A minibinder against a Bacteroidota DSBA oxidoreductase

The surface that the binder covered on this DSBA oxidoreductase from Bacteroidota combined a largely hydrophobic patch, built from helix and strand residues, with loops rich in polar and charged side chains. All structures and binding effects described here were computed rather than measured.

Target sequence: MSLKPAVSKTDHIQGKKDSDIVIVEYGDYQCPYCGAAYPVLKEMMKKYGSKIQFVFRNFPLSEMHQYARPAAIAAEAAALQGKFWEMHDAIYENQEYLSEAFLLELAEKLELDPHQFNTDIKKLEVATKIDSDFESGIMSGVNGTPSLFVNGRKFNGSPEDLLQLMSEIAK

Starting binder, 81 residues: SNVQTPAEKAQDNFALRLNLYLGFARHGVDEYDERRDELSEDEERDYRRLKREAIKALQKLIELGDGDEALYRRRIAELRQ

In silico complex, binder last:
Amino acid sequence: MSLKPAVSKTDHIQGKKDSDIVIVEYGDYQCPYCGAAYPVLKEMMKKYGSKIQFVFRNFPLSEMHQYARPAAIAAEAAALQGKFWEMHDAIYENQEYLSEAFLLELAEKLELDPHQFNTDIKKLEVATKIDSDFESGIMSGVNGTPSLFVNGRKFNGSPEDLLQLMSEIAK
Amino acid sequence: SNVQTPAEKAQDNFALRLNLYLGFARHGVDEYDERRDELSEDEERDYRRLKREAIKALQKLIELGDGDEALYRRRIAELRQ
Repeated sequence: MSLKPAVSKTDHIQGKKDSDIVIVEYGDYQCPYCGAAYPVLKEMMKKYGSKIQFVFRNFPLSEMHQYARPAAIAAEAAALQGKFWEMHDAIYENQEYLSEAFLLELAEKLELDPHQFNTDIKKLEVATKIDSDFESGIMSGVNGTPSLFVNGRKFNGSPEDLLQLMSEIAK
Repeated sequence: SNVQTPAEKAQDNFALRLNLYLGFARHGVDEYDERRDELSEDEERDYRRLKREAIKALQKLIELGDGDEALYRRRIAELRQ
């Protein structure tokens, strides 16, 4: 039930980067439960993001979800151009339209360099980041998505439960 | 399979709440510390309250045996300054 490895510089972090509250999501871009969690977690970051270090790690359930890994690749390729979170958000906000062609459309909408993007989606470092995230999820006890960790401890509630707990404590 | 008892689940939930309380309280203390000489009377009262809450959370974490006790005691000493 403990997070392995701990958050590091190789992670995608938003919010307060040196916060005492660290939330890690293991997610799959094609998972309907992750899609449902996205607006709840977005609201949490809107309300409390100045106090939260939020991390997303890839956990594509590729045997169930044809476009989970292609979407993860697109987000990591966008990260190489400094737009991880923009692509991450665009993917979840358009989850029902996922295809490889649609991911390219998102890259164009985000004004990513198209030559660089098409090169980056093929890079070993992109594949390695995703595989490393997945293996860390296995080592951390992730058995489905979304899976949330708070300060390295697996959270056994829903994203809604976490948001409610945050609001109770913020009083 | 690693199945938790009800008592173990309750302790994990309590530790989670303590960690969140500590995080919120210490964040507030750090923000006030950055402008320590500029605090209004109401902000000074809130600053002292947040320090007390952080200390209380750290003391409870020590009591639970959760985490690094030496670090927590050092943090308590710093907050009492």

Each variant was made from the best design so far, called the current lead, and compared with it. The starting binder was the first lead.

Introducing Phe24Glu/Asp66Lys into the binder decreased its predicted affinity. Phe24, on the first helix, had nestled among target Ile21, Tyr48, Lys51, Met166, Ile169 and Ala170, while Asp66, in a loop, had formed a salt bridge with target Arg153. The variant could not be placed reliably on the target. A carboxylate in nonpolar surroundings and a lysine facing an arginine were both plausible liabilities.

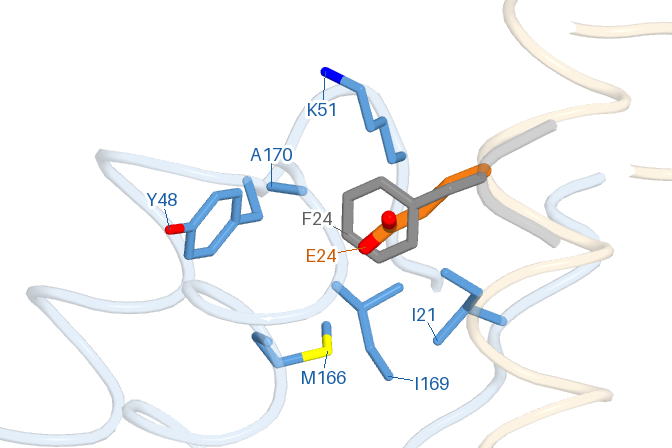
Phe24Glu, overlaid on the earlier pose near target Ile21, Tyr48 and Met166, with the old side chain gray, the new one orange and target residues blue. Only one of the repeated predictions is pictured each time, with dashes for its possible hydrogen bonds; the text counts only contacts that most of the models share.

The binder bearing Asn19Leu/Arg26Tyr was predicted to engage the target less tightly than the current lead. On the first helix, Asn19 had only grazed target Asn151, whereas Arg26 had paired with target Asp20. Losing that salt bridge may have mattered, but no dependable model of the complex emerged.

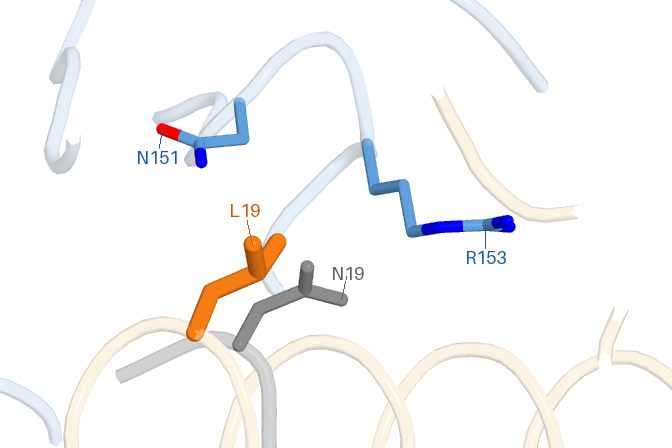
Asn19Leu beside target Asn151 and Arg153.

Phe24Leu was classed as affinity-reducing in the predictions, and its binding geometry was uncertain. Leucine preserved hydrophobicity, so the pocket around target Tyr48 and Met166 probably also required the size and flat shape of the ring.

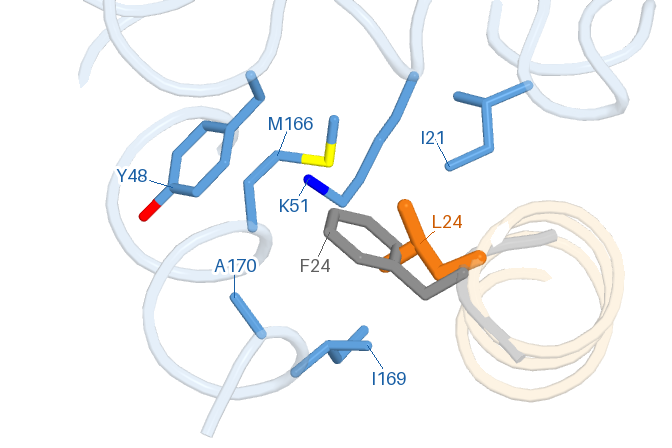
Phe24Leu, overlaid on the earlier pose near target Tyr48, Met166 and Ile169.

The computed effect of Phe24Val/Arg26Tyr was unfavorable for binding. The pair removed both the ring from that pocket and the charge facing target Asp20. Either loss could have left the binder without a well-defined position.

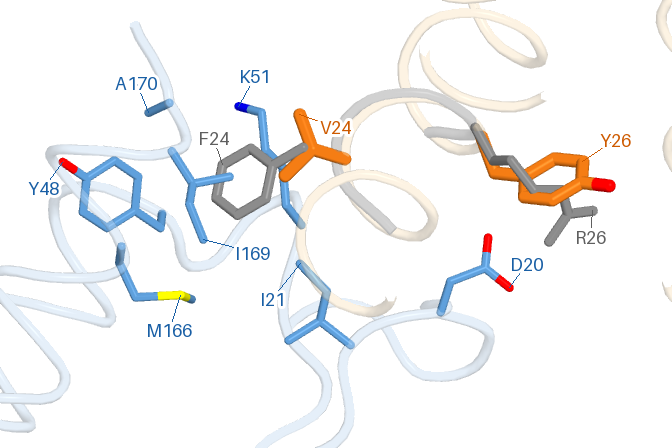
Phe24Val/Arg26Tyr, overlaid on the earlier pose near target Asp20, Tyr48 and Ile169.

In the Leu20Val variant, predicted recognition of the target was poorer than in the current lead. Leu20, a helical turn from Phe24, had rested against target Ile21, Leu165, Met166 and Ile169. The new contacts could not be trusted, but the shorter valine presumably fell short of this hydrophobic surface.

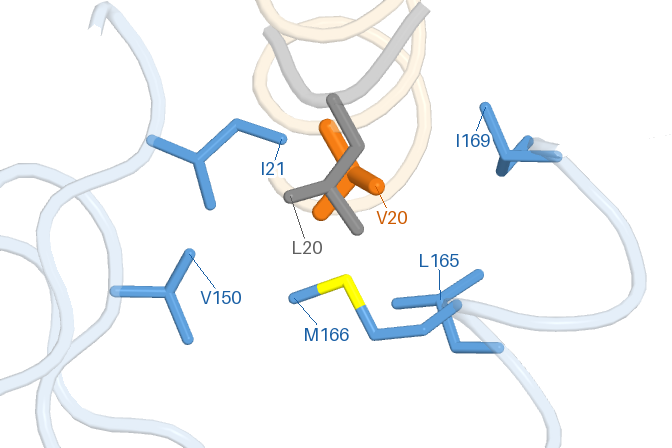
Leu20Val among target Ile21, Leu165, Met166 and Ile169.

Arg17Val was expected to render the binder less potent at binding the target. This first-helix arginine had lain against target Leu165 and formed a salt bridge with target Glu168. Valine offered neither its reach nor its charge, which may explain why no convincing arrangement was found.

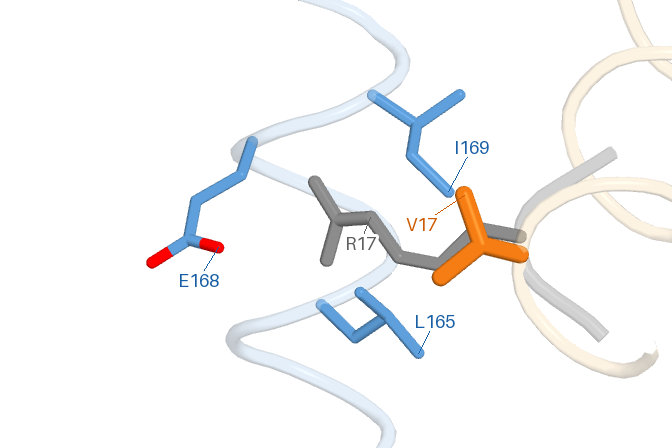
Arg17Val near target Leu165, Glu168 and Ile169.

Introducing Leu20Phe/Arg26Ala lowered the modelled affinity and left the binder's placement unresolved. One mutation put a bulkier side chain at the position facing target Leu165 and Met166, and the other removed the ion pair with target Asp20. This variant alone could not separate crowding from lost charge.

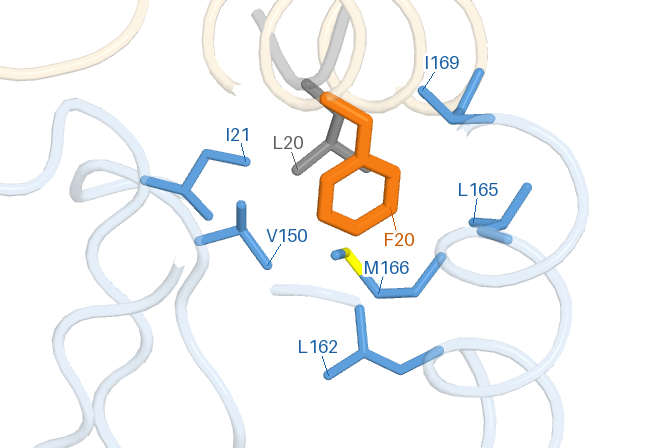
Leu20Phe among target Val150, Leu162, Leu165 and Met166.

With Phe24Tyr, the binder was predicted to hold the target less tightly. Tyrosine kept the ring that had lain by target Tyr48 and Ala170 but added a hydroxyl, which may have lacked room or a hydrogen-bond partner. The modelled complex was too uncertain to show which.

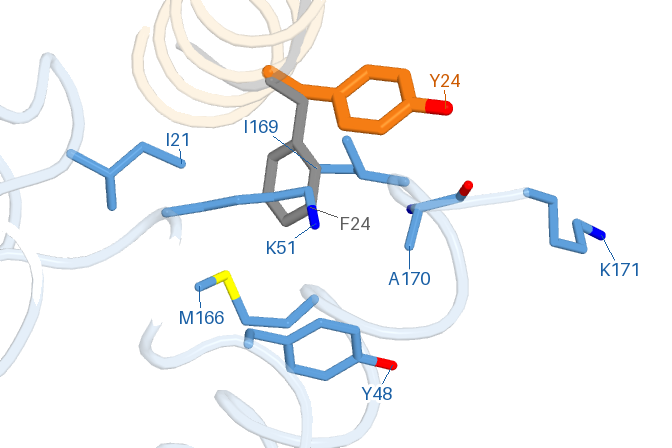
Phe24Tyr, overlaid on the earlier pose near target Tyr48, Ala170 and Lys171.

His27Phe was computed to be affinity-reducing. His27, farther along the first helix, had leaned on target Lys16 and Lys51. The variant had no settled binding mode, but a ring able to accept a hydrogen bond plausibly suited these lysines better than a hydrocarbon did.

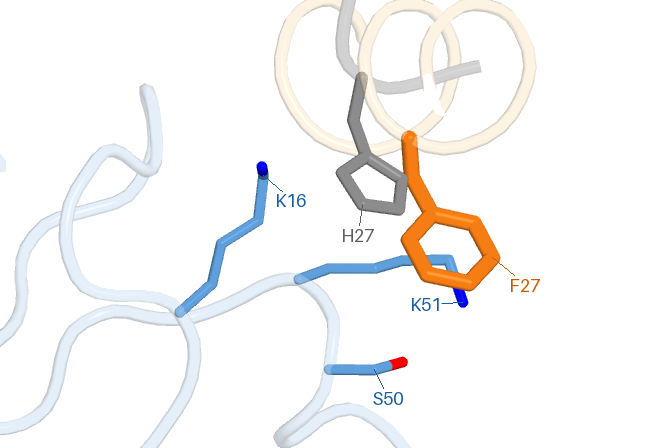
His27Phe beside target Lys16, Ser50 and Lys51.

Tyr21Ser/Phe24Val had an unfavorable effect on predicted binding. Tyr21, on the first helix, had shared contact with target Ile169 with Phe24. Shrinking both side chains probably stripped away nonpolar contact, although no reliable structure was available to confirm it.

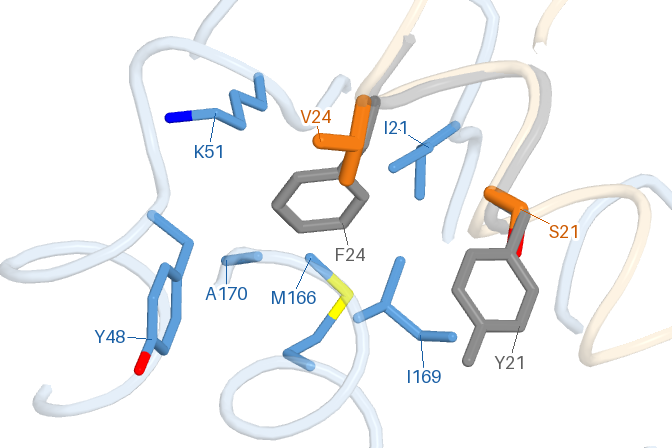
Tyr21Ser/Phe24Val near target Tyr48, Met166 and Ile169.

In the Tyr21Ile variant, predicted recognition improved, and this design became the current lead. Isoleucine kept the contact with target Ile169, and binder His27 gained a hydrogen bond to target Lys16. A compact aliphatic side chain may have let the helix seat more comfortably than the tyrosine ring had allowed.

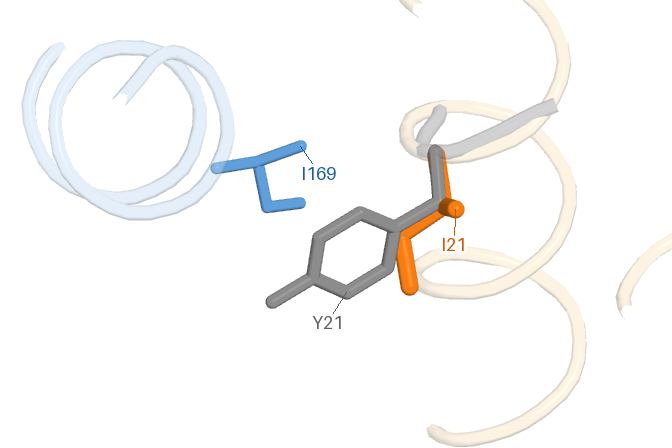
Tyr21Ile against target Ile169.

Leu20Phe, now made alone, was expected to render the binder less potent at binding than the current lead. Leucine had touched target Ile21, Leu165 and Ile169, and phenylalanine additionally reached target Val150, Leu162 and Met166. Binder Asp30 also ceased to lie near the like charge of target Asp20. These apparently helpful changes did not explain the result, though the ring may have been too bulky for a relaxed fit.

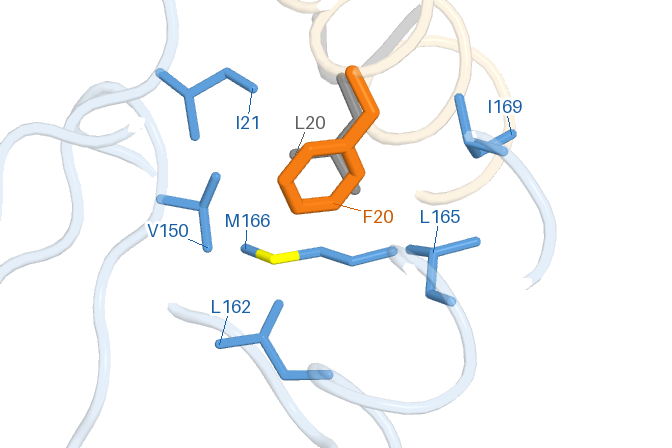
Leu20Phe among target Ile21, Val150, Leu162, Leu165, Met166 and Ile169.

Introducing Ala15Ser left the predicted affinity about the same, and the mutation was not kept. Alanine, on the first helix, had sat against target Arg153, which serine merely brushed, and binder Phe24 lost contact with target Met166. Neither change appeared to cost much.

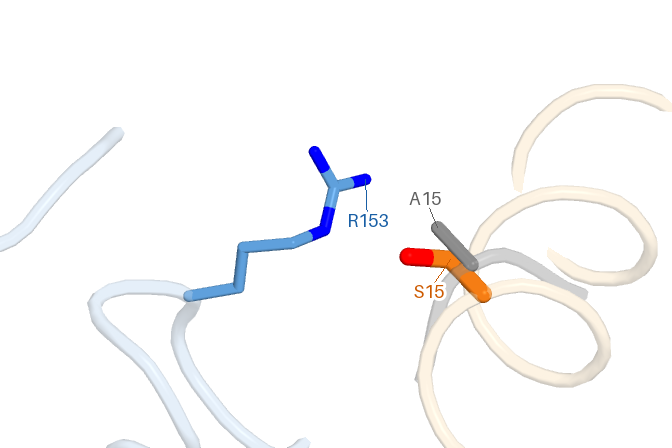
Ala15Ser beside target Arg153.

The binder bearing Leu16Val was predicted to engage the target far more tightly and became the current lead. Leucine, on the first helix, had contacted target Val150, Phe155 and Leu165; valine kept Val150 and Phe155 but exchanged Leu165 for Arg153. Elsewhere, binder Gln4 met target Met1, binder Lys9 met target Asn156, and binder Asp12 formed a hydrogen bond to the Met1 backbone, although the bond from binder His27 to target Lys16 was lost. The smaller side chain probably let the binder's amino-terminal end settle closer to the target.

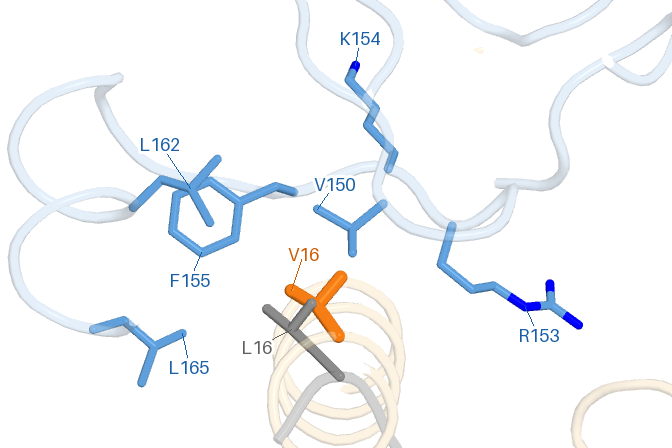
Leu16Val among target Val150, Arg153, Phe155 and Leu165.

Asn2Gly was roughly affinity-neutral in the predictions and was not carried forward. This loop asparagine had skimmed target Met1, Ile138, Gly141 and Asn143, whereas glycine made a backbone hydrogen bond to Asn143. Greater flexibility may have offset the new bond.

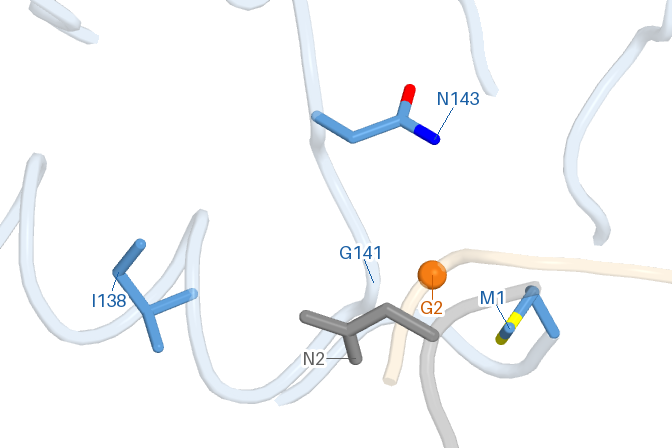
Asn2Gly near target Met1, Ile138, Gly141 and Asn143.

The computed effect of Asp12Tyr/Phe24Val was strongly unfavorable for binding, and the binder adopted a different pose. In place of the Asp12 bond to the backbone of target Met1, Tyr12 lay against target Tyr33 and hydrogen-bonded to target Thr145. Val24 made no lasting contact where phenylalanine had filled a pocket. The new interactions evidently failed to replace the old, though neither mutation could be blamed alone.

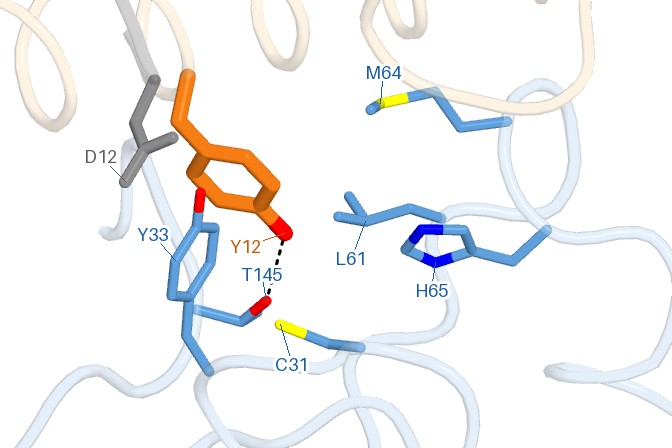
Asp12Tyr near target Cys31, Tyr33 and Thr145, with the old binder overlaid on the new pose.

In the Leu22Tyr/Asp66Gly variant, predicted recognition improved, and both mutations passed into the current lead. Leu22, on the first helix, had made no persistent contact, but tyrosine lay against target Asp20 and hydrogen-bonded to it. Binder Arg26 now touched Asp20 without its former salt bridge. In the loop, the Asp66 salt bridge to target Arg153 gave way to backbone hydrogen bonds from Gly65 and Gly66, and binder Ala15 came against the same arginine. The gain could have come from the tyrosine's reach, the loop's added freedom, or both.

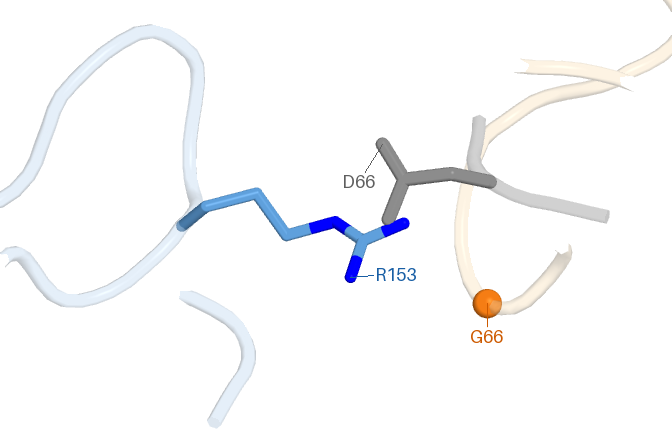
Asp66Gly beside target Arg153.

Val3Ala/Val16Ala was expected to render the binder less potent at binding the target. Loop residue 3 lost a faint contact with target Met1. Ala16 retained target Val150 but no longer reached Arg153 or Phe155, and binder Leu20 parted from target Ile21. Alanine was probably too small for position 16, although that mutation was not tested alone.

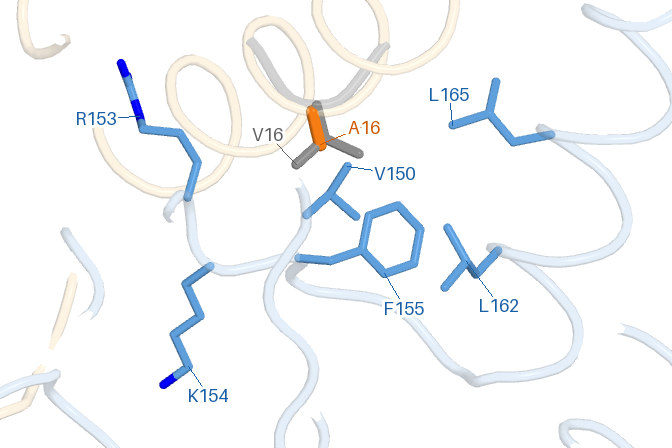
Val16Ala near target Val150, Arg153 and Phe155.

The best design overall carried Leu16Val/Tyr21Ile/Leu22Tyr/Asp66Gly. It was predicted to bind far better than the starting binder, and its interface was modelled with confidence.

Final sequence: SNVQTPAEKAQDNFAVRLNLIYGFARHGVDEYDERRDELSEDEERDYRRLKREAIKALQKLIELGGGDEALYRRRIAELRQ

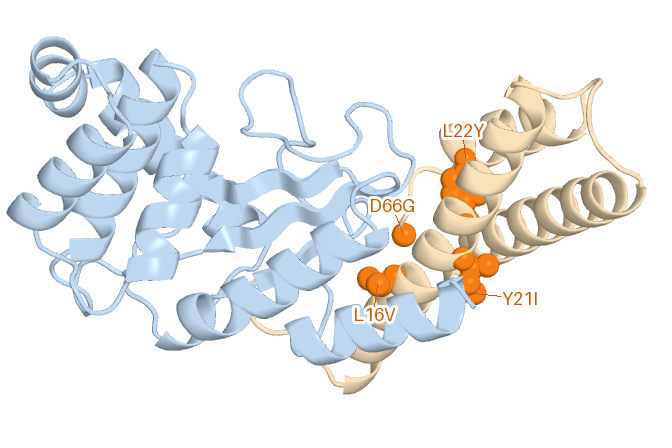
The final complex, with the target pale blue, the binder pale orange and side chains that differ from the start as orange spheres.

The predictions favored a binder helix whose nonpolar side chains were closely sized to the target's hydrophobic patch. That meant valine at position 16 against target Val150 and Phe155, leucine at 20 against target Leu165, isoleucine at 21 against target Ile169, and phenylalanine at 24 in the pocket by target Tyr48. Around this core they favored polar residues, with arginine over valine at 17 and histidine over phenylalanine at 27. Tyrosine at 22 and glycine at 66, supported only as a pair, supplied hydrogen bonds to target Asp20 and Arg153. The predictions argued against a smaller, charged or hydroxyl-bearing residue at 24, against valine or phenylalanine at 20, and against leucine or, less certainly, alanine at 16. Every variant that replaced binder Arg26 also fared worse, though always alongside another mutation.